User: The target is an ANTAR domain-containing protein from Streptomyces: MHWSTEPARADDVITRVQSVIASKATLEIAKGMIAQYADTTITEAAQLLTAYARQRRLRLTDTVQALVTRGMNPAAVVEAKPRT
The starting nanobody, numbered sequentially, is: DVQLVESGGGVVQPGGSLRLSCVASGYTSGISSMGWYRQAPGKEREKVAHIYRVGIIFYADSAKGRFTISRDESKNTVYLQMNSLRPEDTAAYYCRARNFGRGLDYWGQGTLVTVSS

Co-folded model of the target and the binder:
């Protein structure tokens, strides 16, 4: 009788780890960009970023990527009006 | 041009309460955040609390649990409710309004808070 095992692909694991590391790095960069723009702390910058994404129903990671790639200005986050 | 007028300062005993008000007038459109700073004699001015237009609020560690910032948008007014006051809270309290889009800062003239037995 024959049983087969399909071990987890090493590149799948590596890709997942690299994605997590890149996401954490870009999040810290985005927080720094906002903190510098608003002359505030990293903690405050994180809350501003999270509130912006939540109120606009965006993924946080998409917002972070837009900031880091300069597709979005930190002013958009800091000066956001509340959504109804 | 924006003018900020603080009020509500005074002398209180330790454990007492005060409520500060800051009224903004003039060209108040575009104000991105408003908040409170304080400066004790011989010390640098420090953040106490502020509120962003989006409604997010921040407190300095020294203010957490004792101070509450709030906003009345219809009156362009920000309040600081200060409870459980301590002698180390003695300072001139300044209102600050920021317009990040224009890179402008505005400060009030300050209101004095003295906490002493």
């Amino acid at each position: 009788m024959h049983w087969s095992t399909e071990p987890a692909r090493a590149d799948d694991v590596i890709t997942r780890v690299q994605s997590v590391i890149a996401s954490k790095a870009t999040l810290e960069i985005a927080k720094g960009m906002i903190a510098q723009y608003a002359d505030t702390t990293i903690t405050e910058a994180a809350q501003l970023l999270t509130a912006y994404a939540r109120q606009r129903r965006l993924r946080l990671t998409d917002t972070v990527q837009a900031l880091v790639t300069r597709g979005m200005n930190p002013a958009a986050v800091v000066e956001a009006k509340p959504r109804t | 041009d924006v003018q900020l007028v603080e009020s509500g300062g005074g002398v209180v005993q330790p454990g007492g309460s005060l409520r500060l008000s800051c009224v903004a007038s003039g060209y108040t459109s575009g104000i991105s955040s408003m908040g409170w700073y304080r400066q004790a004699p011989g010390k640098e001015r420090e953040k106490v609390a502020h509120i962003y237009r989006v409604g997010i609020i921040f407190y300095a560690d020294s203010a957490k649990g004792r101070f509450t910032i709030s906003r009345d948008e219809s009156k362009n007014t920000v309040y600081l409710q200060m409870n459980s006051l301590r002698p180390e809270d003695t300072a001139a309290y300044y209102c600050r309004a920021r317009n990040f889009g224009r890179g402008l800062d505005y400060w009030g003239q300050g209101t004095l808070v003295t906490v002493s037995s």

Expert: Everything said here about structures and binding comes from computational prediction rather than measurement.

User: In the first trial, what's the verdict on the binder mutation Y52N?

Expert: Unfavourable, with weaker predicted binding. CDR2 trades an aromatic ring for a small amide, but neither version docks convincingly, so contacts can't explain the drop. The starting design remains the template for further mutations.

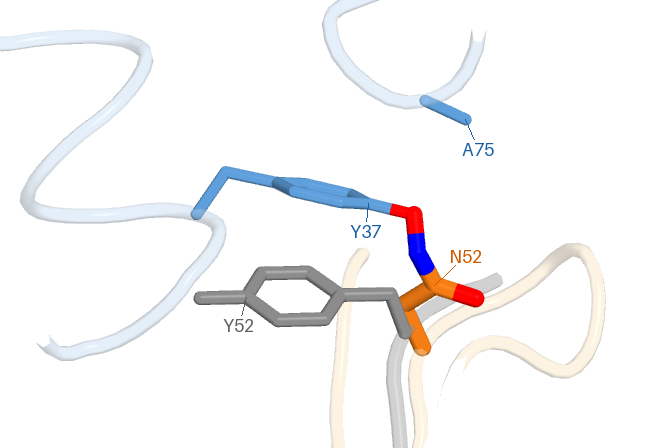
Y52N near target Tyr37 and Ala75, with the old binder overlaid on the new pose (old side chain gray, new orange, target residues blue). The close-ups each come from a single predicted structure, whose polar contacts are dashed; the text goes by what most predictions agree on, which may be fewer bonds.

User: Weaker or stronger: the binder with V54K?

Expert: Weaker, by prediction. A long, charged lysine replaces a compact hydrophobic residue in CDR2, and the binder's placement stays uncertain.

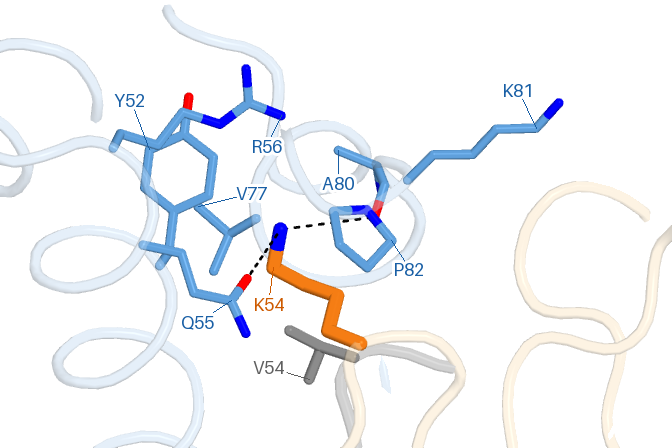
V54K with target Tyr52, Gln55 and Ala80.

User: Is F100W likely to be harmful to binding?

Expert: No, likely neutral. Enlarging this CDR3 aromatic leaves the binder without a reliable pose, and the template stays.

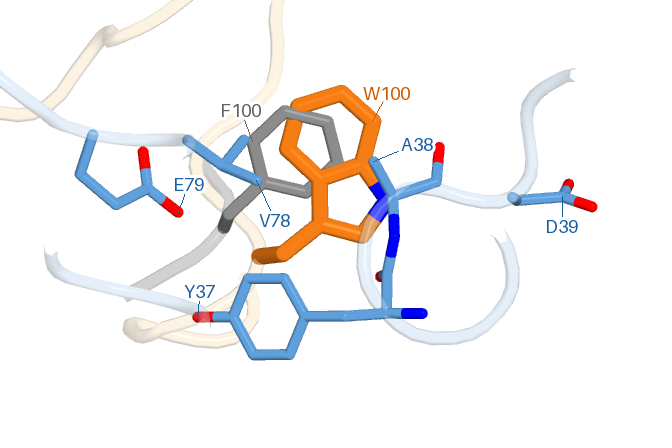
F100W with target Tyr37, Ala38 and Asp39.

User: Does S32P sacrifice binding strength?

Expert: No, predicted strength is about the same. Proline should stiffen CDR1, but no clear interface emerges, and it isn't kept.

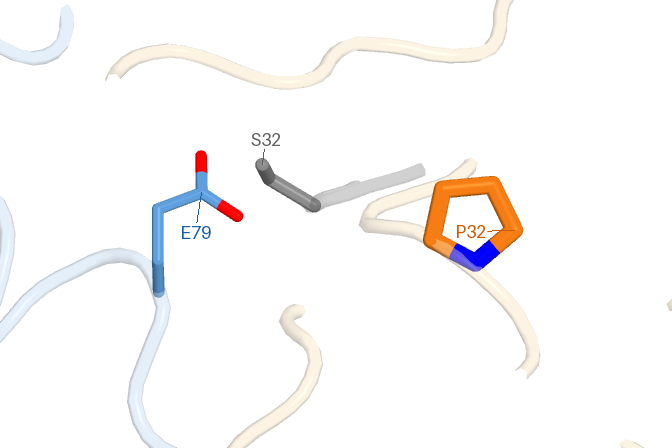
S32P with target Glu79.

User: What's the verdict on F100K?

Expert: Very favourable: predicted binding improves greatly. The binder now settles into a definite pose, with Lys100 against target Asp39. A slimmer, positive side chain may suit this acidic spot better than an aromatic ring, although no salt bridge appears between them. This becomes the template.

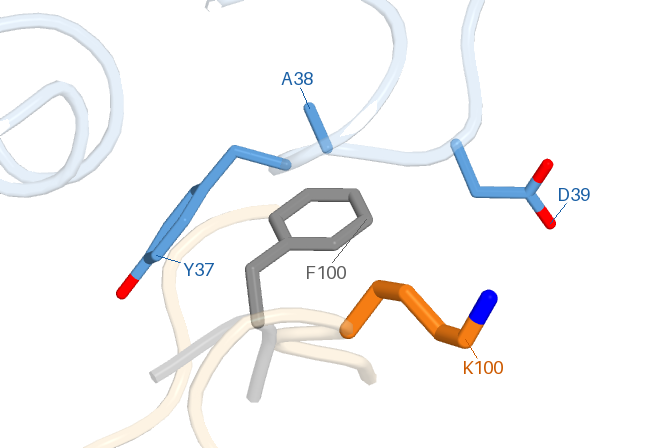
F100K with target Tyr37, Ala38 and Asp39, the old binder overlaid on the new pose.

User: Weaker or stronger: the binder with N99D?

Expert: Much weaker, as modelled. Asn99 in CDR3 touches and hydrogen-bonds to target Glu79. Aspartate removes the amide donor and brings a negative charge toward that glutamate, which probably explains why the pose is lost.

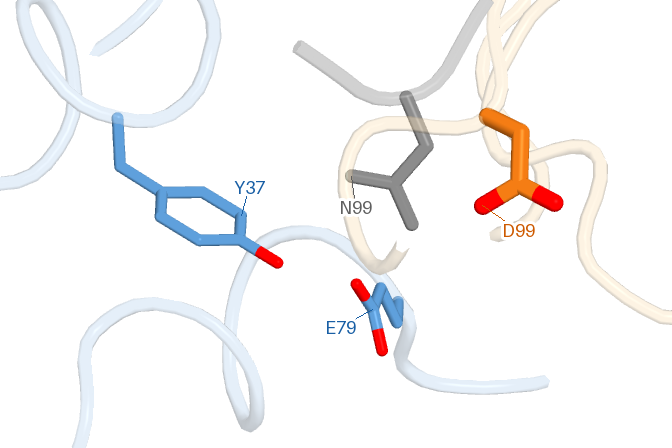
N99D with target Tyr37 and Glu79.

User: Is R53P/I56V/N99D likely to be harmful?

Expert: Yes, likely harmful, though a pose survives. In CDR2, Pro53 keeps arginine's contact with target Lys81 and adds Glu79, while the shorter Val56 holds target Leu48 but loses Ala51. Asp99 lets go of Glu79, and a salt bridge to target Asp39 passes from binder Arg98 to Arg96. The individual effects can't be separated.

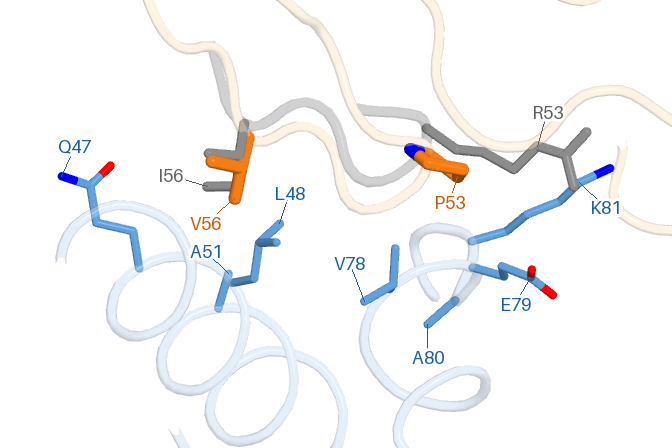
R53P and I56V with target Leu48, Ala51, Glu79 and Lys81.

User: Does Y52N/N99D/G101S sacrifice binding strength?

Expert: Yes, a great deal of predicted strength. In the template, binder Tyr52 rests on target Leu48, Asn99 bonds to target Glu79, and Gly101 makes a backbone-to-backbone hydrogen bond with target Tyr37. The variant has no dependable pose. N99D alone does similar damage, so the others' share is unclear.

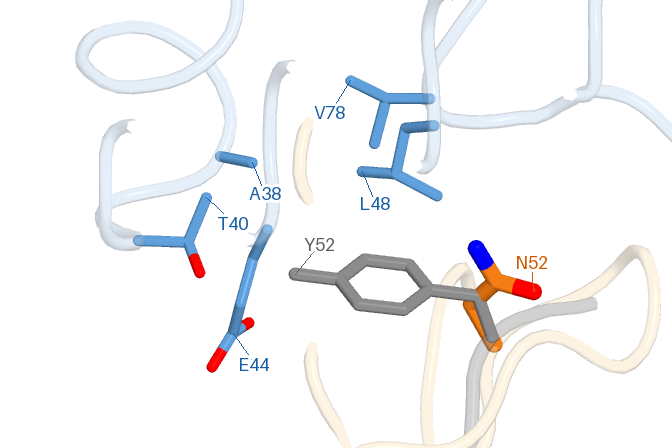
Y52N with target Glu44, Leu48 and Val78, the variant overlaid on the template's pose.

User: What's the verdict on V54R?

Expert: Very unfavourable, with far weaker predicted binding. Val54 hydrogen-bonds through its backbone to that of target Ala80, and with arginine the docking becomes uncertain. Together with V54K, this suggests the site resists long, positive side chains.

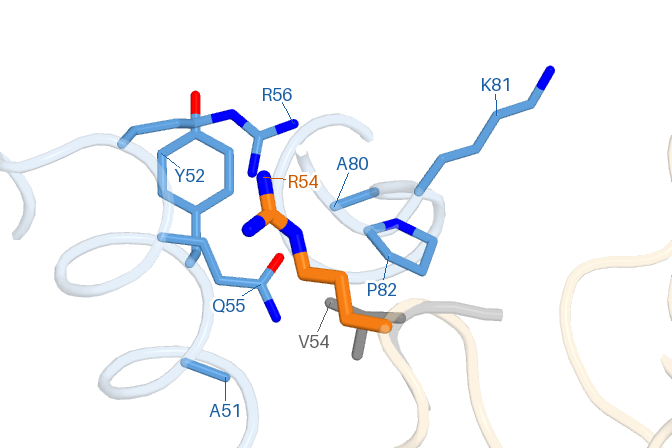
V54R with target Tyr52, Gln55, Arg56 and Ala80, the variant overlaid on the template's pose.

User: Weaker or stronger: the binder with G101Y?

Expert: Far weaker in the prediction, and the pose is lost. Glycine's backbone bond to target Tyr37 may need a close approach or a loop shape that a bulky ring prevents.

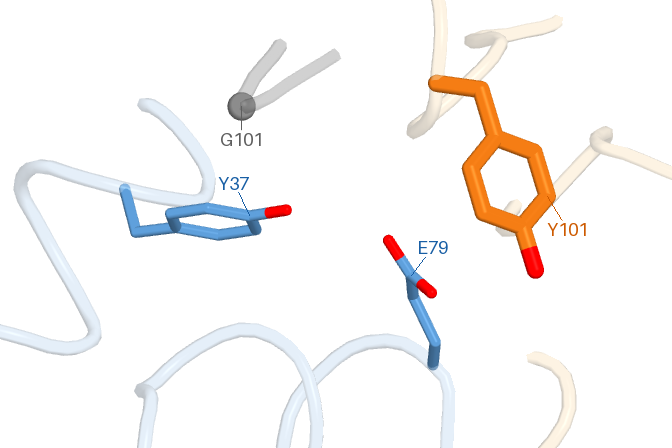
G101Y with target Tyr37 and Glu79, the variant overlaid on the template's pose.

User: Is F58K/K100R/R102M likely to be harmful?

Expert: Yes, likely very harmful. In the template, Phe58 in CDR2 lies against target Glu44 and Gln47, Lys100 meets Asp39, and Arg102 in CDR3 forms a salt bridge with Glu79. Removing the ring and that bridge could both matter, but with no trustworthy pose, this trial can't assign blame.

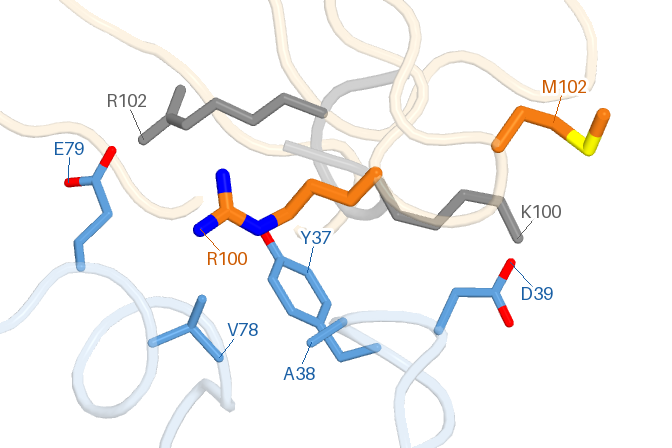
K100R and R102M with target Tyr37, Asp39 and Glu79.

User: Does K100R alone sacrifice binding strength?

Expert: Yes, predicted strength falls sharply, and the binder no longer docks reliably. Positive charge beside target Asp39 is evidently not enough. Arginine's broad, flat tip may fit poorly, as the rings of phenylalanine and tryptophan seem to.

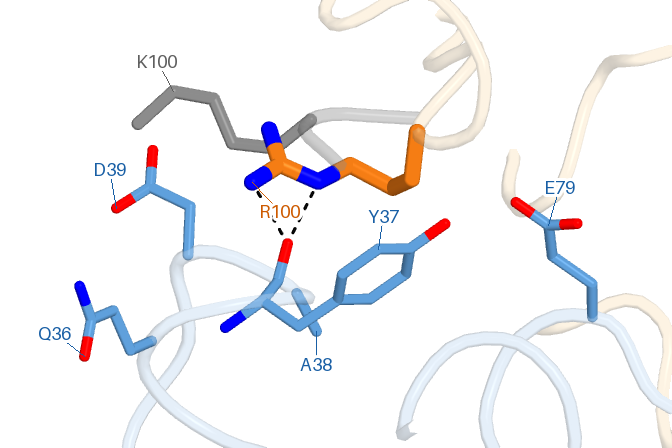
K100R with target Tyr37, Ala38 and Asp39.

User: What's the verdict on T28I/R53T/V54I?

Expert: Unfavourable, with weaker computed binding. Position 28 in CDR1 makes no lasting contact either way. Thr53 gives up target Lys81 for a hydrogen bond to the Ala80 backbone, and Ile54 adds contacts with target Ala51, Tyr52 and Gln55. Meanwhile, binder Asn99 loses Glu79, and Lys100 moves from Asp39 to target Tyr37. The CDR3 losses may outweigh the CDR2 gains.

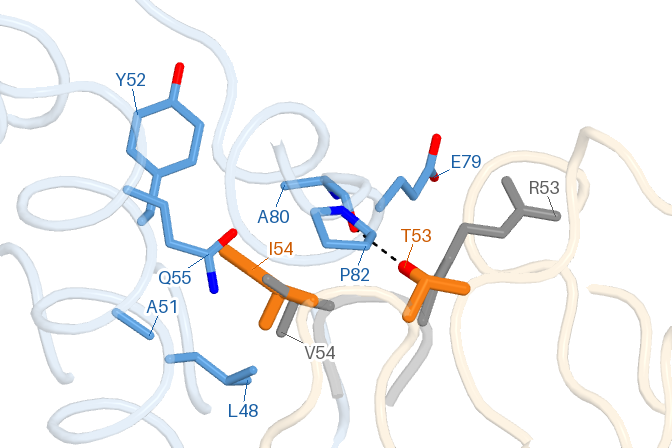
V54I and R53T with target Ala51, Tyr52, Gln55 and Ala80.

User: Weaker or stronger: the binder with R53D?

Expert: Weaker, as predicted. Aspartate turns a like-charge pairing with target Lys81 into a salt bridge. However, binder Arg98 loses its bridge to Asp39, Asn99 its hydrogen bond to Glu79, and Ser32 its contact with Val78. Fixing one charge mismatch seems to cost more elsewhere.

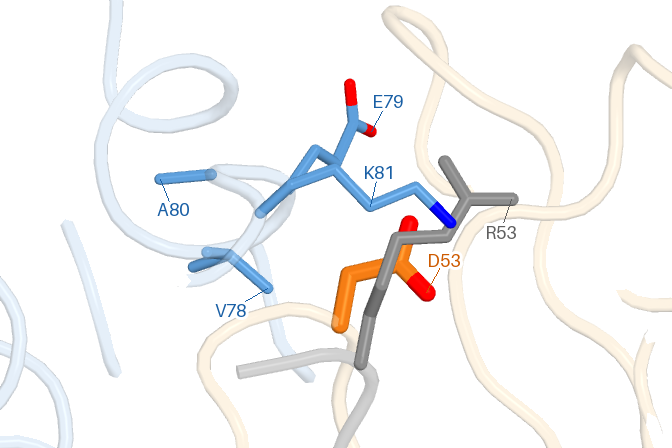
R53D with target Glu79 and Lys81.

User: Is V54I alone likely to be harmful?

Expert: No, likely very beneficial. Ile54 keeps the backbone bond to target Ala80, nestles among target Ala51, Tyr52, Gln55 and Ala80, and gains a hydrogen bond from its backbone to Gln55. The extra carbon apparently fills space that valine leaves empty. This is the new template, and it points to T28I, R53T or both as the cause of the earlier loss.

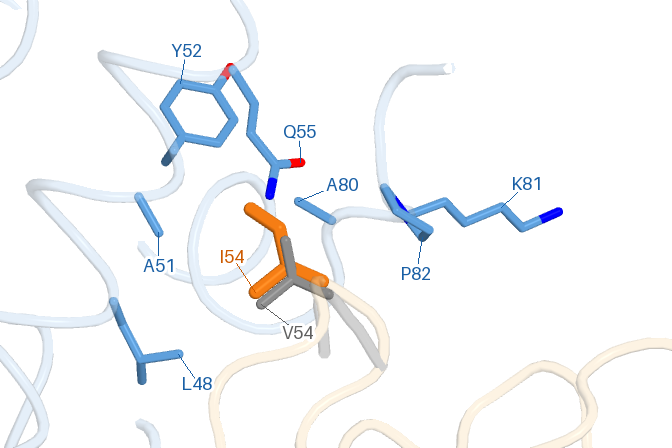
V54I with target Ala51, Tyr52, Gln55 and Ala80.

User: Does I54F sacrifice binding strength?

Expert: Yes, heavily, in the prediction. Isoleucine's snug contacts give way to an uncertain pose. Phenylalanine is also hydrophobic, so its rigid ring is probably too large or poorly shaped for this pocket.

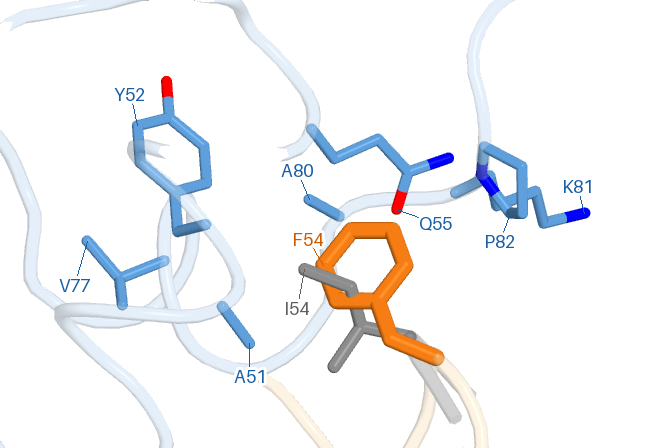
I54F with target Ala51, Tyr52, Gln55 and Ala80.

User: What's the verdict on S33I?

Expert: Very unfavourable, with much weaker predicted binding. Neither residue at this CDR1 position holds the target, yet the pose shifts. Binder His50 loses its hydrogen bond to Glu44 and Arg98 its bridge to Asp39, while binder Tyr52 gains Ala38 and Val78. The effect looks indirect, perhaps through the way the loops sit together.

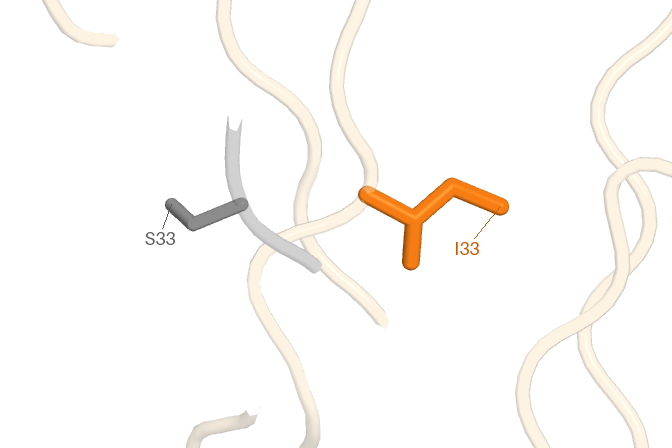
S33I, with the old binder overlaid on the new pose and no target residue near enough to draw.

User: Weaker or stronger: the binder with S33I/I57A/K100L?

Expert: Stronger, by prediction, and all three are carried forward. Positions 33 and 57, the latter in CDR2, stay off the target. Leu100 leaves Asp39 to lie against target Tyr37 and Ala38, plausible partners for a hydrophobic side chain. Binder Ser32 gains a hydrogen bond to Glu79 and binder Tyr52 picks up Glu44 and Val78, although Ile54 loses Ala51. No single mutation can take the credit, and the contacts don't explain why Ile33 is tolerated here.

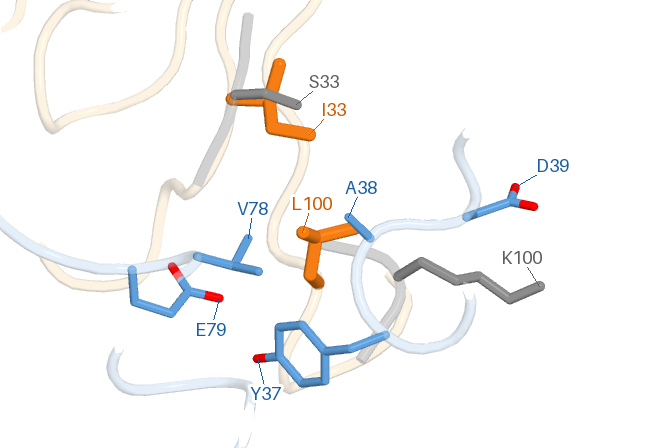
K100L and S33I with target Tyr37, Ala38 and Asp39.

User: Which design is best overall?

Expert: That one, with a confidently modelled interface and far better predicted binding than the start. It carries S33I/V54I/I57A/F100L: DVQLVESGGGVVQPGGSLRLSCVASGYTSGISIMGWYRQAPGKEREKVAHIYRIGIAFYADSAKGRFTISRDESKNTVYLQMNSLRPEDTAAYYCRARNLGRGLDYWGQGTLVTVSS

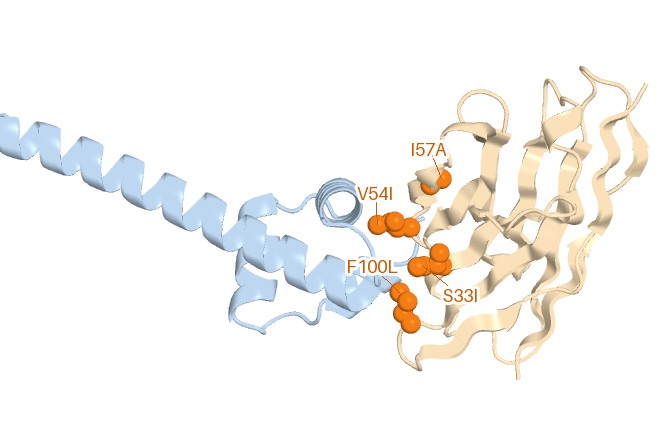
The final complex, with the target pale blue, the binder pale orange and side chains that differ from the start as orange spheres.

User: What does this target want from a binder?

Expert: The predictions favour an interface carried mainly by CDR2. Position 54 needs a branched aliphatic side chain, with isoleucine the best tried, against target Tyr52, Gln55 and Ala80. Binder Tyr52 and Phe58 lay aromatic rings across the helix bearing Glu44, Gln47 and Leu48, helped by hydrophobic Ile56.

The target's acidic residues take hydrogen-bond donors or positive partners: binder His50 and Tyr52 for Glu44, Ser32 for Glu79, and Arg98 for Asp39. Position 100 favours lysine or, in the combination tried, leucine. Arg53 is best kept despite its closeness to target Lys81.

The predictions argue against lysine, arginine or phenylalanine at 54, aromatics or arginine at 100, aspartate at 99, tyrosine at 101, and Ile33 on its own. A promising new contact helps only if the rest of the interface holds.